Shaping an antibody Fv against the response regulator MprA

A phenylalanine in a loop, just beyond a helix bearing two adjacent lysines, is the landmark of this site on MprA, a response regulator from Geobacteraceae. The binder is an antibody Fv. Every structure and binding effect described here is computed rather than measured.

Target sequence: MSIVKVLLIEDNSDDEFLALRTLKKMGFFDVKVARDGREAINMLLGDESAGLPPQIDPPSFMLLDLRLPKLDGLEVLRKLRSSGRTSGVPVYVLTSSEDPHDKEVCKNLGVIAFLPKPLTVDVFQSVLQSSAG

Starting design: VH: EVQLVESGGGLVQPGGSLRLSCAASGFTINGYTINWVRQAPGKGLEWVGQISVLGPFRTTHYAESVKGRFTISRDDSKNSLYLQMNSLKTEDTAVYYCARGDDDNNSPFAYWGQGTTVTVSS VL: DIVMTQTPLSLSVTPGQPASISCKSSQSSVDFTGITQYNWVLQKPGQSPQRLIYENSNRSSGVPDRFSGSGSGTDFTLKISRVEAEDVGVYYCMQKGSESTFGQGTKLEIK

Modelled complex:
Amino acid sequence: MSIVKVLLIEDNSDDEFLALRTLKKMGFFDVKVARDGREAINMLLGDESAGLPPQIDPPSFMLLDLRLPKLDGLEVLRKLRSSGRTSGVPVYVLTSSEDPHDKEVCKNLGVIAFLPKPLTVDVFQSVLQSSAG
Amino acid sequence: EVQLVESGGGLVQPGGSLRLSCAASGFTINGYTINWVRQAPGKGLEWVGQISVLGPFRTTHYAESVKGRFTISRDDSKNSLYLQMNSLKTEDTAVYYCARGDDDNNSPFAYWGQGTTVTVSS
Amino acid sequence: DIVMTQTPLSLSVTPGQPASISCKSSQSSVDFTGITQYNWVLQKPGQSPQRLIYENSNRSSGVPDRFSGSGSGTDFTLKISRVEAEDVGVYYCMQKGSESTFGQGTKLEIK
Repeated sequence: MSIVKVLLIEDNSDDEFLALRTLKKMGFFDVKVARDGREAINMLLGDESAGLPPQIDPPSFMLLDLRLPKLDGLEVLRKLRSSGRTSGVPVYVLTSSEDPHDKEVCKNLGVIAFLPKPLTVDVFQSVLQSSAG
Repeated sequence: EVQLVESGGGLVQPGGSLRLSCAASGFTINGYTINWVRQAPGKGLEWVGQISVLGPFRTTHYAESVKGRFTISRDDSKNSLYLQMNSLKTEDTAVYYCARGDDDNNSPFAYWGQGTTVTVSS
Repeated sequence: DIVMTQTPLSLSVTPGQPASISCKSSQSSVDFTGITQYNWVLQKPGQSPQRLIYENSNRSSGVPDRFSGSGSGTDFTLKISRVEAEDVGVYYCMQKGSESTFGQGTKLEIK
């Protein structure tokens, strides 16, 4: 079985710390962090205009905060879904709000679930069990 | 009280198979990292493998010495963890322990069982 | 492959005296939370192992304060400020990652 790789896309250091602790408690070992939308795109897709290749392989799943500096989370999601390299990667959205418009856009872009902040073991484990079954 | 009880050890010939069990009580195993660790007679501790997450992102990891031969699985209905050992070699002879992470950050080896003995011999 | 090397492999200590065990890893192992993942485990004669120290310097519940862990990078130390007769056993350092590795062990005896 291959190692499960996680990309956390989150700009807030407190939210990052709490999410990383939760992922650690759940037993994940390979978690990378992008702290703005442009960093996420550079890591996953590279920069074609600069001739730079992707920095990481596509992860097993992503945790995505929609509120990001430079390139917001919805724009990140649209770019990832339009690229064959990343279009199939499972995405879970981290949110502190329940904006119905954002939810609808994310559902149309294939987001699996919305996870409230702060991310907790109980919530994420429950979502994973619902997805499996 | 948190308890882990290993069972299923015994004598088996080289090339044979054996399945060990780790029965948990006082907690539900699906939220914890559980490790298998072994100790050959007169030798030190050797990590064998672990399983940690329920759902589609189940993570199992193995020591190189057992990869492809050993498989960790669990049965949530029996609150038990299993180590399936195939293609056994004499160097697999050891006491086998299961061990659970703690409640803080699931840091490993907070709770240990008593061990079960596997002997691989002709 | 990460290799954990313990020094010394054997210690004989007069009761009440300090003891120190060093552990060196072949690679630094800081987890994705930025925390160093080294642990210390004791196996007393005839018993299952028990964890003493986790995440480099935290004592497990019930472990006396005469035990302390410290270190950084690839070099780590377990110290016992005053060895007691009940401290006899084999001490292992261990690195936690997706694959975990134990050191060879250090046998502590009372002289």

Binder residues carry H: for the heavy chain or L: for the light chain, and target residues have no prefix. Numbering is sequential along each chain.

In the starting model, the landmark F29 is surrounded by H:Q50, H:H61, L:F32 and L:S98. Nearby, H:F57 of CDR-H2 rests on a hydrophobic patch made of V4, F28, F61 and L128. Of the lysines, K24 forms salt bridges with L:D31 and L:E55, while K25 meets CDR-H3.

1. H:L54F, in CDR-H2, is predicted to bind far better than the starting design. The leucine only grazes L128, whereas the phenylalanine lies against M26 and Q125, suggesting that the larger, flat side chain fills this space more fully. The whole pose also shifts: L:I35 reaches R21, and L:E55 trades its salt bridge with K24 for one with K25. The mutation is carried forward.

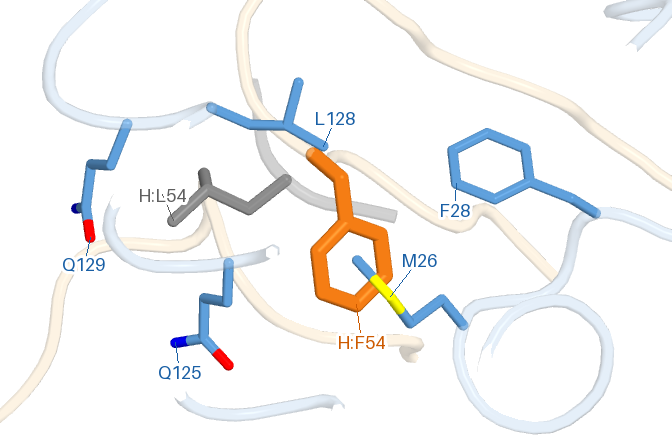
H:L54F near M26, F28, Q125, L128 and Q129, with the old side chain gray, the new one orange and target residues blue. Only one of the repeated predictions is pictured each time, with dashes for its possible hydrogen bonds; the text counts only contacts that most of the models share.

2. H:N30H with H:G31D, both in CDR-H1, scores far below the best design so far. Beforehand, the backbone of H:N30 hydrogen-bonds to Q129 and H:G31 brushes Q125. The mutant cannot be placed reliably on the target, so its contacts are unknown, and neither mutation can be blamed alone.

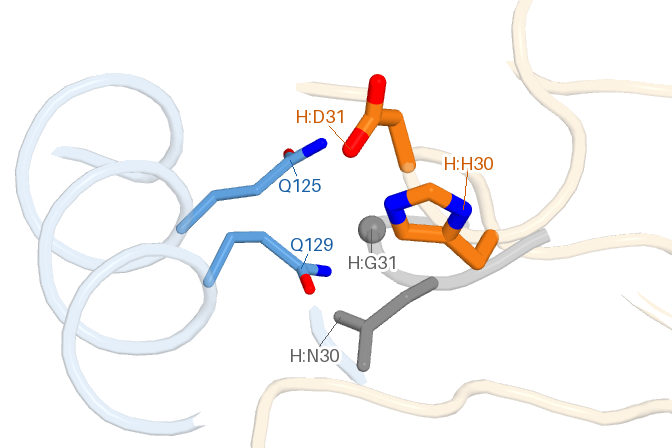
H:N30H and H:G31D beside Q125 and Q129.

3. H:S52K is predicted to be strongly deleterious. This CDR-H2 serine sits in light contact with M26 and G27, where the target's helix gives way to a loop. No dependable pose emerges with lysine, but a long, positive side chain may be hard to fit so near the target's backbone and its own lysines.

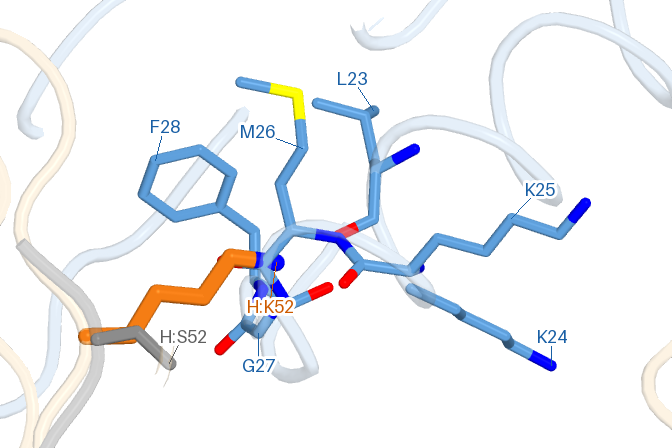
H:S52K laid onto the earlier pose, alongside the target stretch from L23 to F28.

4. With H:G55V, predicted affinity is much lower. The glycine lies in CDR-H2, just within reach of L128, Q129 and A132. Valine adds a branched side chain and restricts the backbone, so it could crowd that helix or distort the binder's loop. The mutant's placement is too uncertain to tell which.

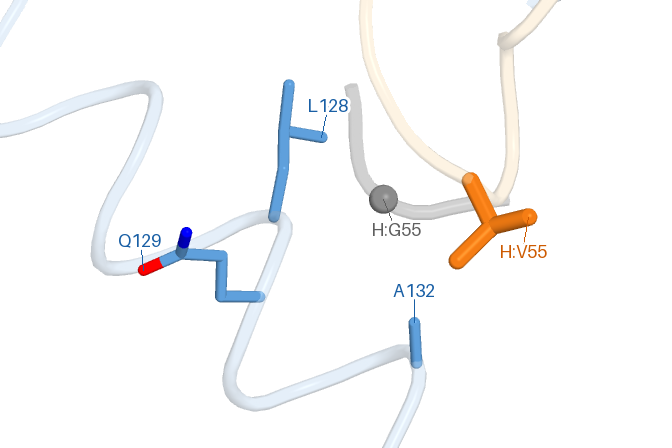
H:G55V facing L128, Q129 and A132.

5. L:F32S, in CDR-L1, is predicted to be helpful. In the best design so far, the phenylalanine packs only against L20, having lost the broader contacts it has in the starting pose. Serine hardly reaches L20, but its neighbor L:T33 gains a hydrogen bond to K24. Removing an underused ring may let the loop settle more favorably. The serine is kept.

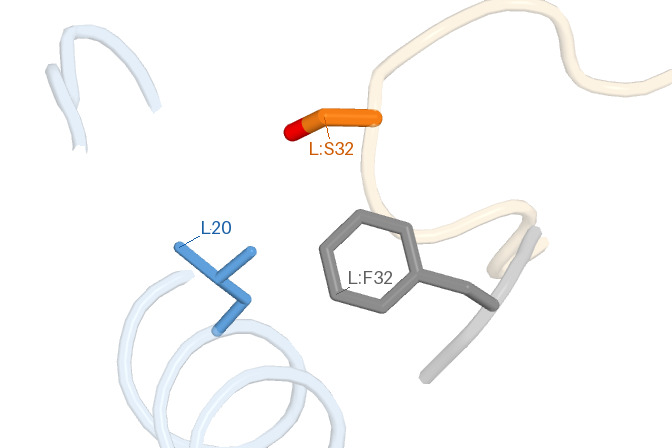
L:F32S next to L20, with the old binder laid onto the new pose.

6. The H:G31N mutant is predicted to bind worse. The glycine's backbone now hydrogen-bonds to Q125, and asparagine replaces that bond with simple packing, while H:N30 loses its backbone bond to Q129. New contacts from L:I35 to L20 and K24 apparently do not compensate. Glycine may be what lets CDR-H1 bring its backbone close to these glutamines.

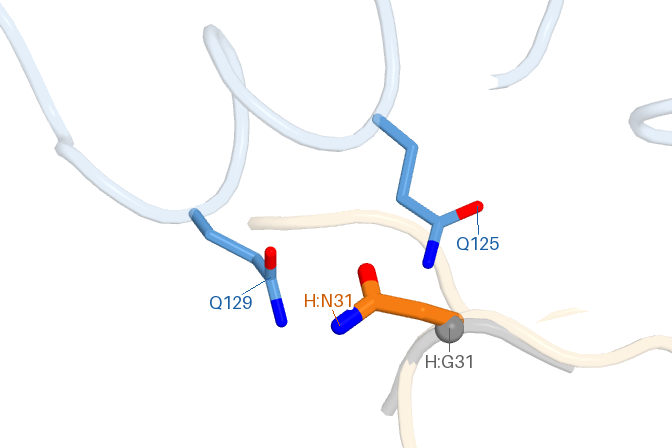
H:G31N with Q125 and Q129.

7. H:T59N is predicted to be neutral. This CDR-H2 threonine hydrogen-bonds to the backbone of S2 and V4 and leans on V4 and F28. Asparagine bonds to the backbone of V4 and G27 and still packs against V4. One small polar side chain seems able to stand in for another here, and the design retains threonine.

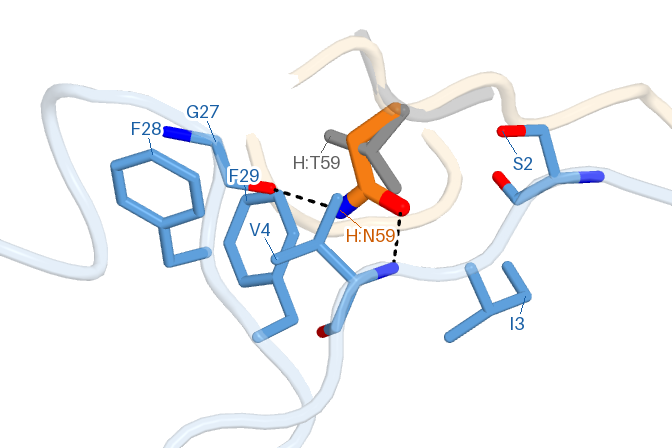
H:T59N among S2, I3, V4, G27, F28 and F29.

8. H:F54Q scores far below the best design so far. It removes the ring that covers M26 and Q125, and the resulting complex has no trustworthy pose. Since phenylalanine outranks both leucine and the flexible, polar glutamine, this position probably rewards a broad hydrophobic face.

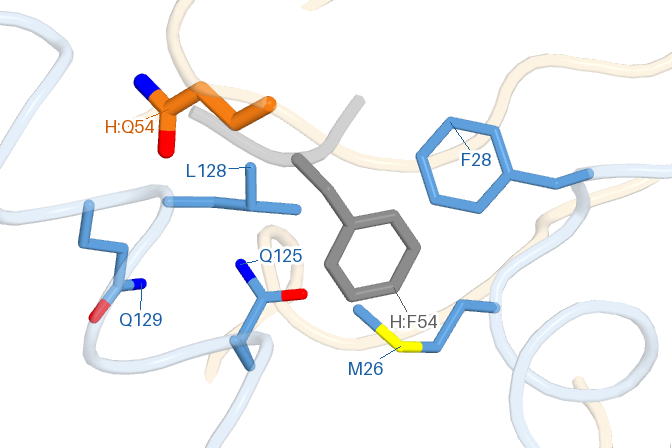
H:F54Q near M26, F28, Q125, L128 and Q129.

9. Predicted affinity is lower with L:S98T, in CDR-L3. Both serine and threonine sit against F29, but in the mutant L:T33 loses its hydrogen bond and its packing with K24. The added methyl group may nudge the light chain enough to loosen a neighboring loop, so even a conservative mutation deserves a look beyond its own contacts.

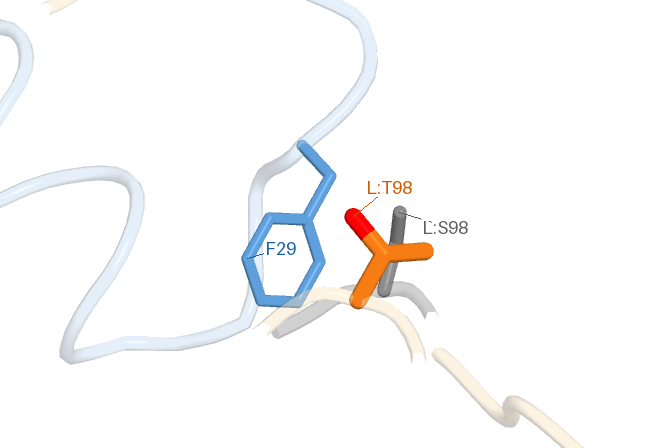
L:S98T against F29.

10. H:N105L, in CDR-H3, is predicted to be very harmful. Asparagine and leucine alike only skim K25 and V121, and elsewhere L:T33 stops packing against K24. These modest contact changes do not explain so large an effect.

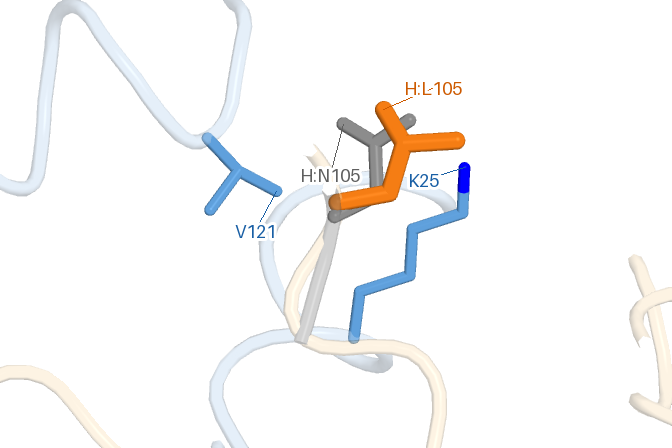
H:N105L near K25 and V121.

11. Together, L:E55Y and L:S98M are predicted to bind far worse. L:E55, in CDR-L2, supplies the salt bridge to K25, which tyrosine cannot form, and methionine puts a longer side chain where serine meets F29. Lost charge pairing and crowding are both plausible, but the mutant has no reliable pose and the two effects cannot be separated.

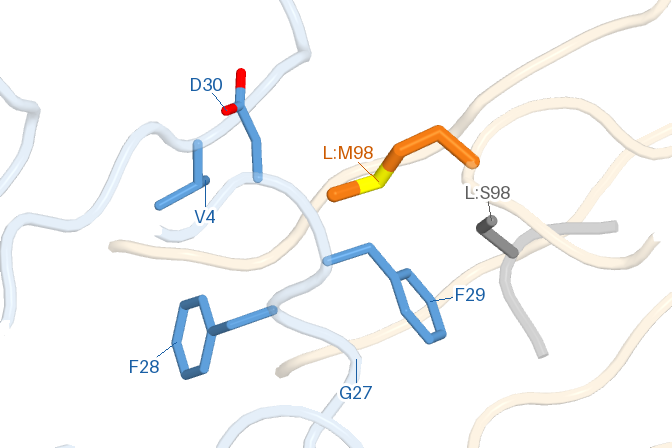
L:S98M with V4, G27, F28, F29 and D30.

12. L:K96Y, in CDR-L3, is predicted to be beneficial. The lysine makes no lasting contact with the target. Tyrosine packs against K24 and F29, hydrogen-bonds to the backbone of K24, and engages that lysine through its own backbone too. Removing a positive charge near K24 and K25 may also help. H:Q50 and L:D31 gain packing with F29, as does H:N105 with K25, although the bonds from H:N30 to Q129 and L:T33 to K24 disappear. This becomes the best design so far.

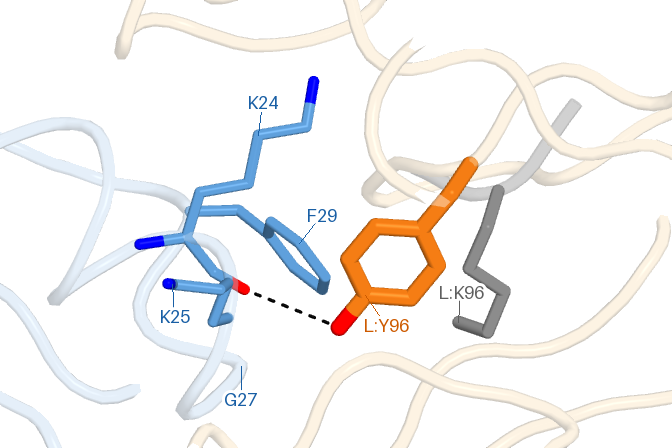
L:K96Y among K24, K25, G27 and F29.

13. H:D104T is predicted to be harmless, scoring about level with the best design so far. The CDR-H3 aspartate has only glancing contact with V121 and D122, and threonine stays similarly peripheral. H:N30 and H:G55 gain hydrogen bonds to Q125 and H:P56 meets L128, while H:T60 loses a backbone bond with S2. These changes may offset each other, and the mutation is not adopted.

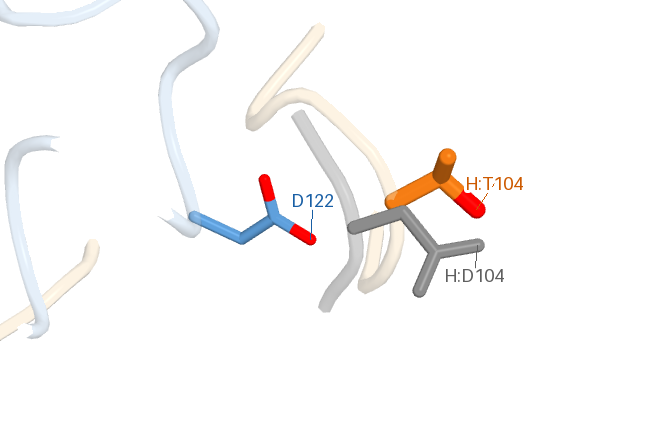
H:D104T beside D122.

14. Combining H:N105D with L:D31N makes predicted affinity far lower. Before the change, H:N105 lies against K25, while L:D31 pairs with K24 and touches F29. The swaps nearly preserve shape but move a negative charge from one loop to another. Losing the K24 salt bridge is a possible cause, yet leucine at H:105 is also poorly tolerated, and no convincing pose is available to settle the matter.

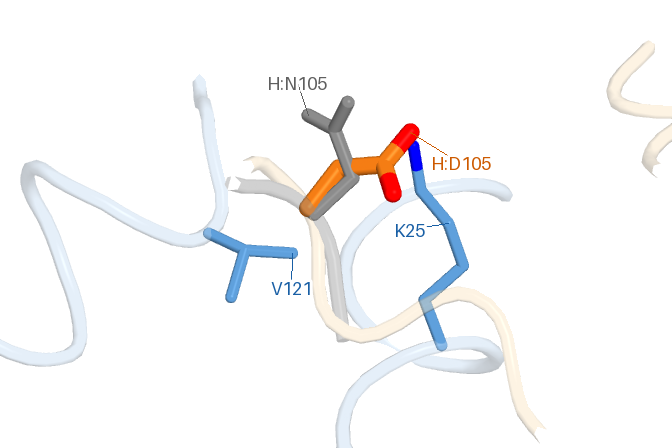
H:N105D laid onto the earlier pose, near K25 and V121.

15. H:Y32E, in CDR-H1, is predicted to be highly deleterious. The tyrosine has no consistent target contact, whereas glutamate packs against K25 and forms a salt bridge with it. However, the pose shifts: H:T33 gains bonds to the backbone of K25 and M26, but H:F54 leaves M26 and Q125, and H:Q50 leaves F29. The new polar contacts seem to come at the price of more valuable packing.

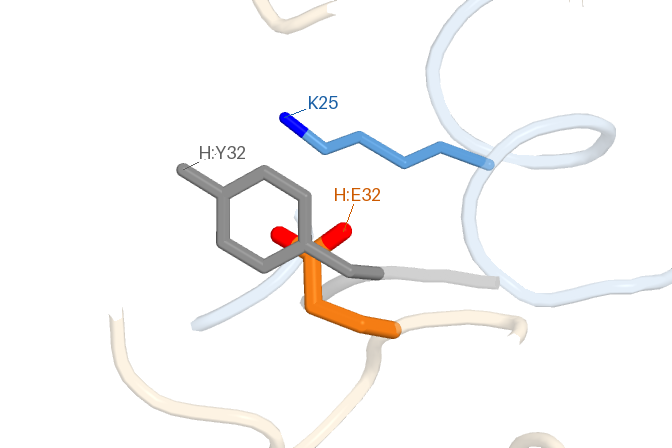
H:Y32E and K25, with the old binder laid onto the new pose.

16. H:R58V with H:D104S scores above the best design so far. Both positions stay on the fringe, H:58 near S2 and V4, and H:104 near V121 and D122. H:N30 and H:G55 gain hydrogen bonds to Q125, and H:P56 settles against L128. The same gains appear in the neutral H:D104T mutant, so they do not fully explain the result, and neither mutation can take sole credit. Both are carried forward.

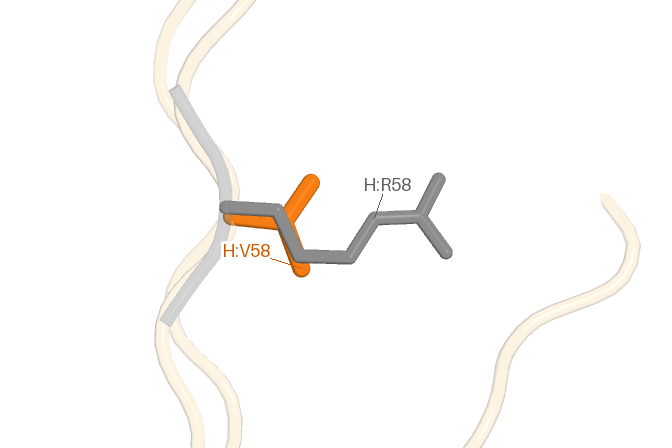
H:R58V, with no target residue close enough to be drawn.

17. The pair L:T33F and L:S98Y is predicted to bind much worse. The rings keep the partners of the smaller residues: L20, K24 and F29 for L:33, and F29 for L:98. In the heavy chain, H:Q50 loses F29, and the bonds from H:N30 and H:G55 to Q125 give way to backbone bonds from H:N30 to Q129 and H:G31 to Q125. Extra bulk around F29 may disturb the fit, though either ring could be responsible.

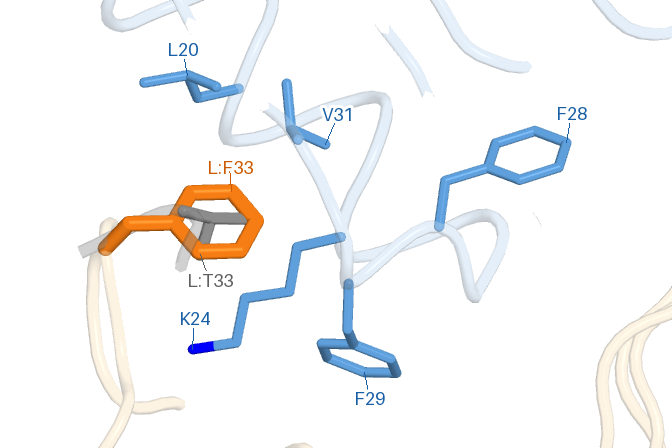
L:T33F among L20, K24, F28, F29 and V31.

The best design overall is mutant 16, which carries H:L54F, H:R58V, H:D104S, L:F32S and L:K96Y. It is predicted to bind far better than the starting design, and its interface is modelled with confidence.

Final design: VH: EVQLVESGGGLVQPGGSLRLSCAASGFTINGYTINWVRQAPGKGLEWVGQISVFGPFVTTHYAESVKGRFTISRDDSKNSLYLQMNSLKTEDTAVYYCARGDDSNNSPFAYWGQGTTVTVSS VL: DIVMTQTPLSLSVTPGQPASISCKSSQSSVDSTGITQYNWVLQKPGQSPQRLIYENSNRSSGVPDRFSGSGSGTDFTLKISRVEAEDVGVYYCMQYGSESTFGQGTKLEIK

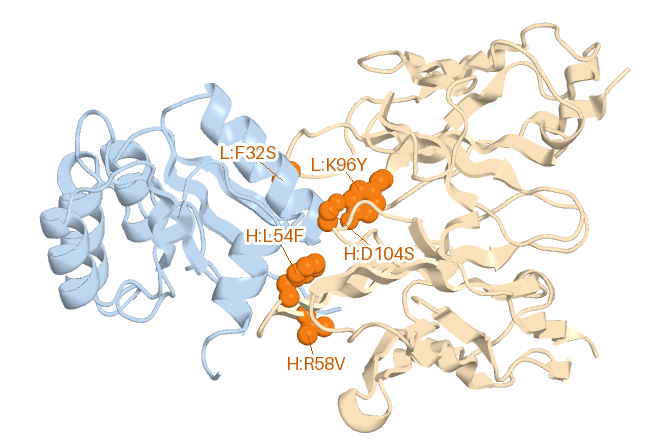
The whole final complex, with the target pale blue, the binder pale orange and side chains that differ from the start shown as orange spheres.

Against this target, the predictions favor aromatic residues in particular places: phenylalanine at H:54 over M26 and Q125, and tyrosine at L:96 against K24 and F29. H:F57, which is never varied, covers the patch of V4, F28, F61 and L128. In the final model, acidic side chains at L:31 and L:55 pair with K24 and K25, although neither is tested alone.

Around these anchors, the predictions favor small residues: glycine at H:31 and H:55 beside the helix carrying Q125, and serine at H:52 and L:98. Serine at L:32 and threonine or asparagine at H:59 suit the target's accessible backbone, to which they hydrogen-bond. The predictions also favor keeping H:Y32 and H:N105, despite their limited contacts. They disfavor added bulk at L:98, a long positive side chain at H:52, and a new salt bridge that costs the packing on M26, Q125 and F29.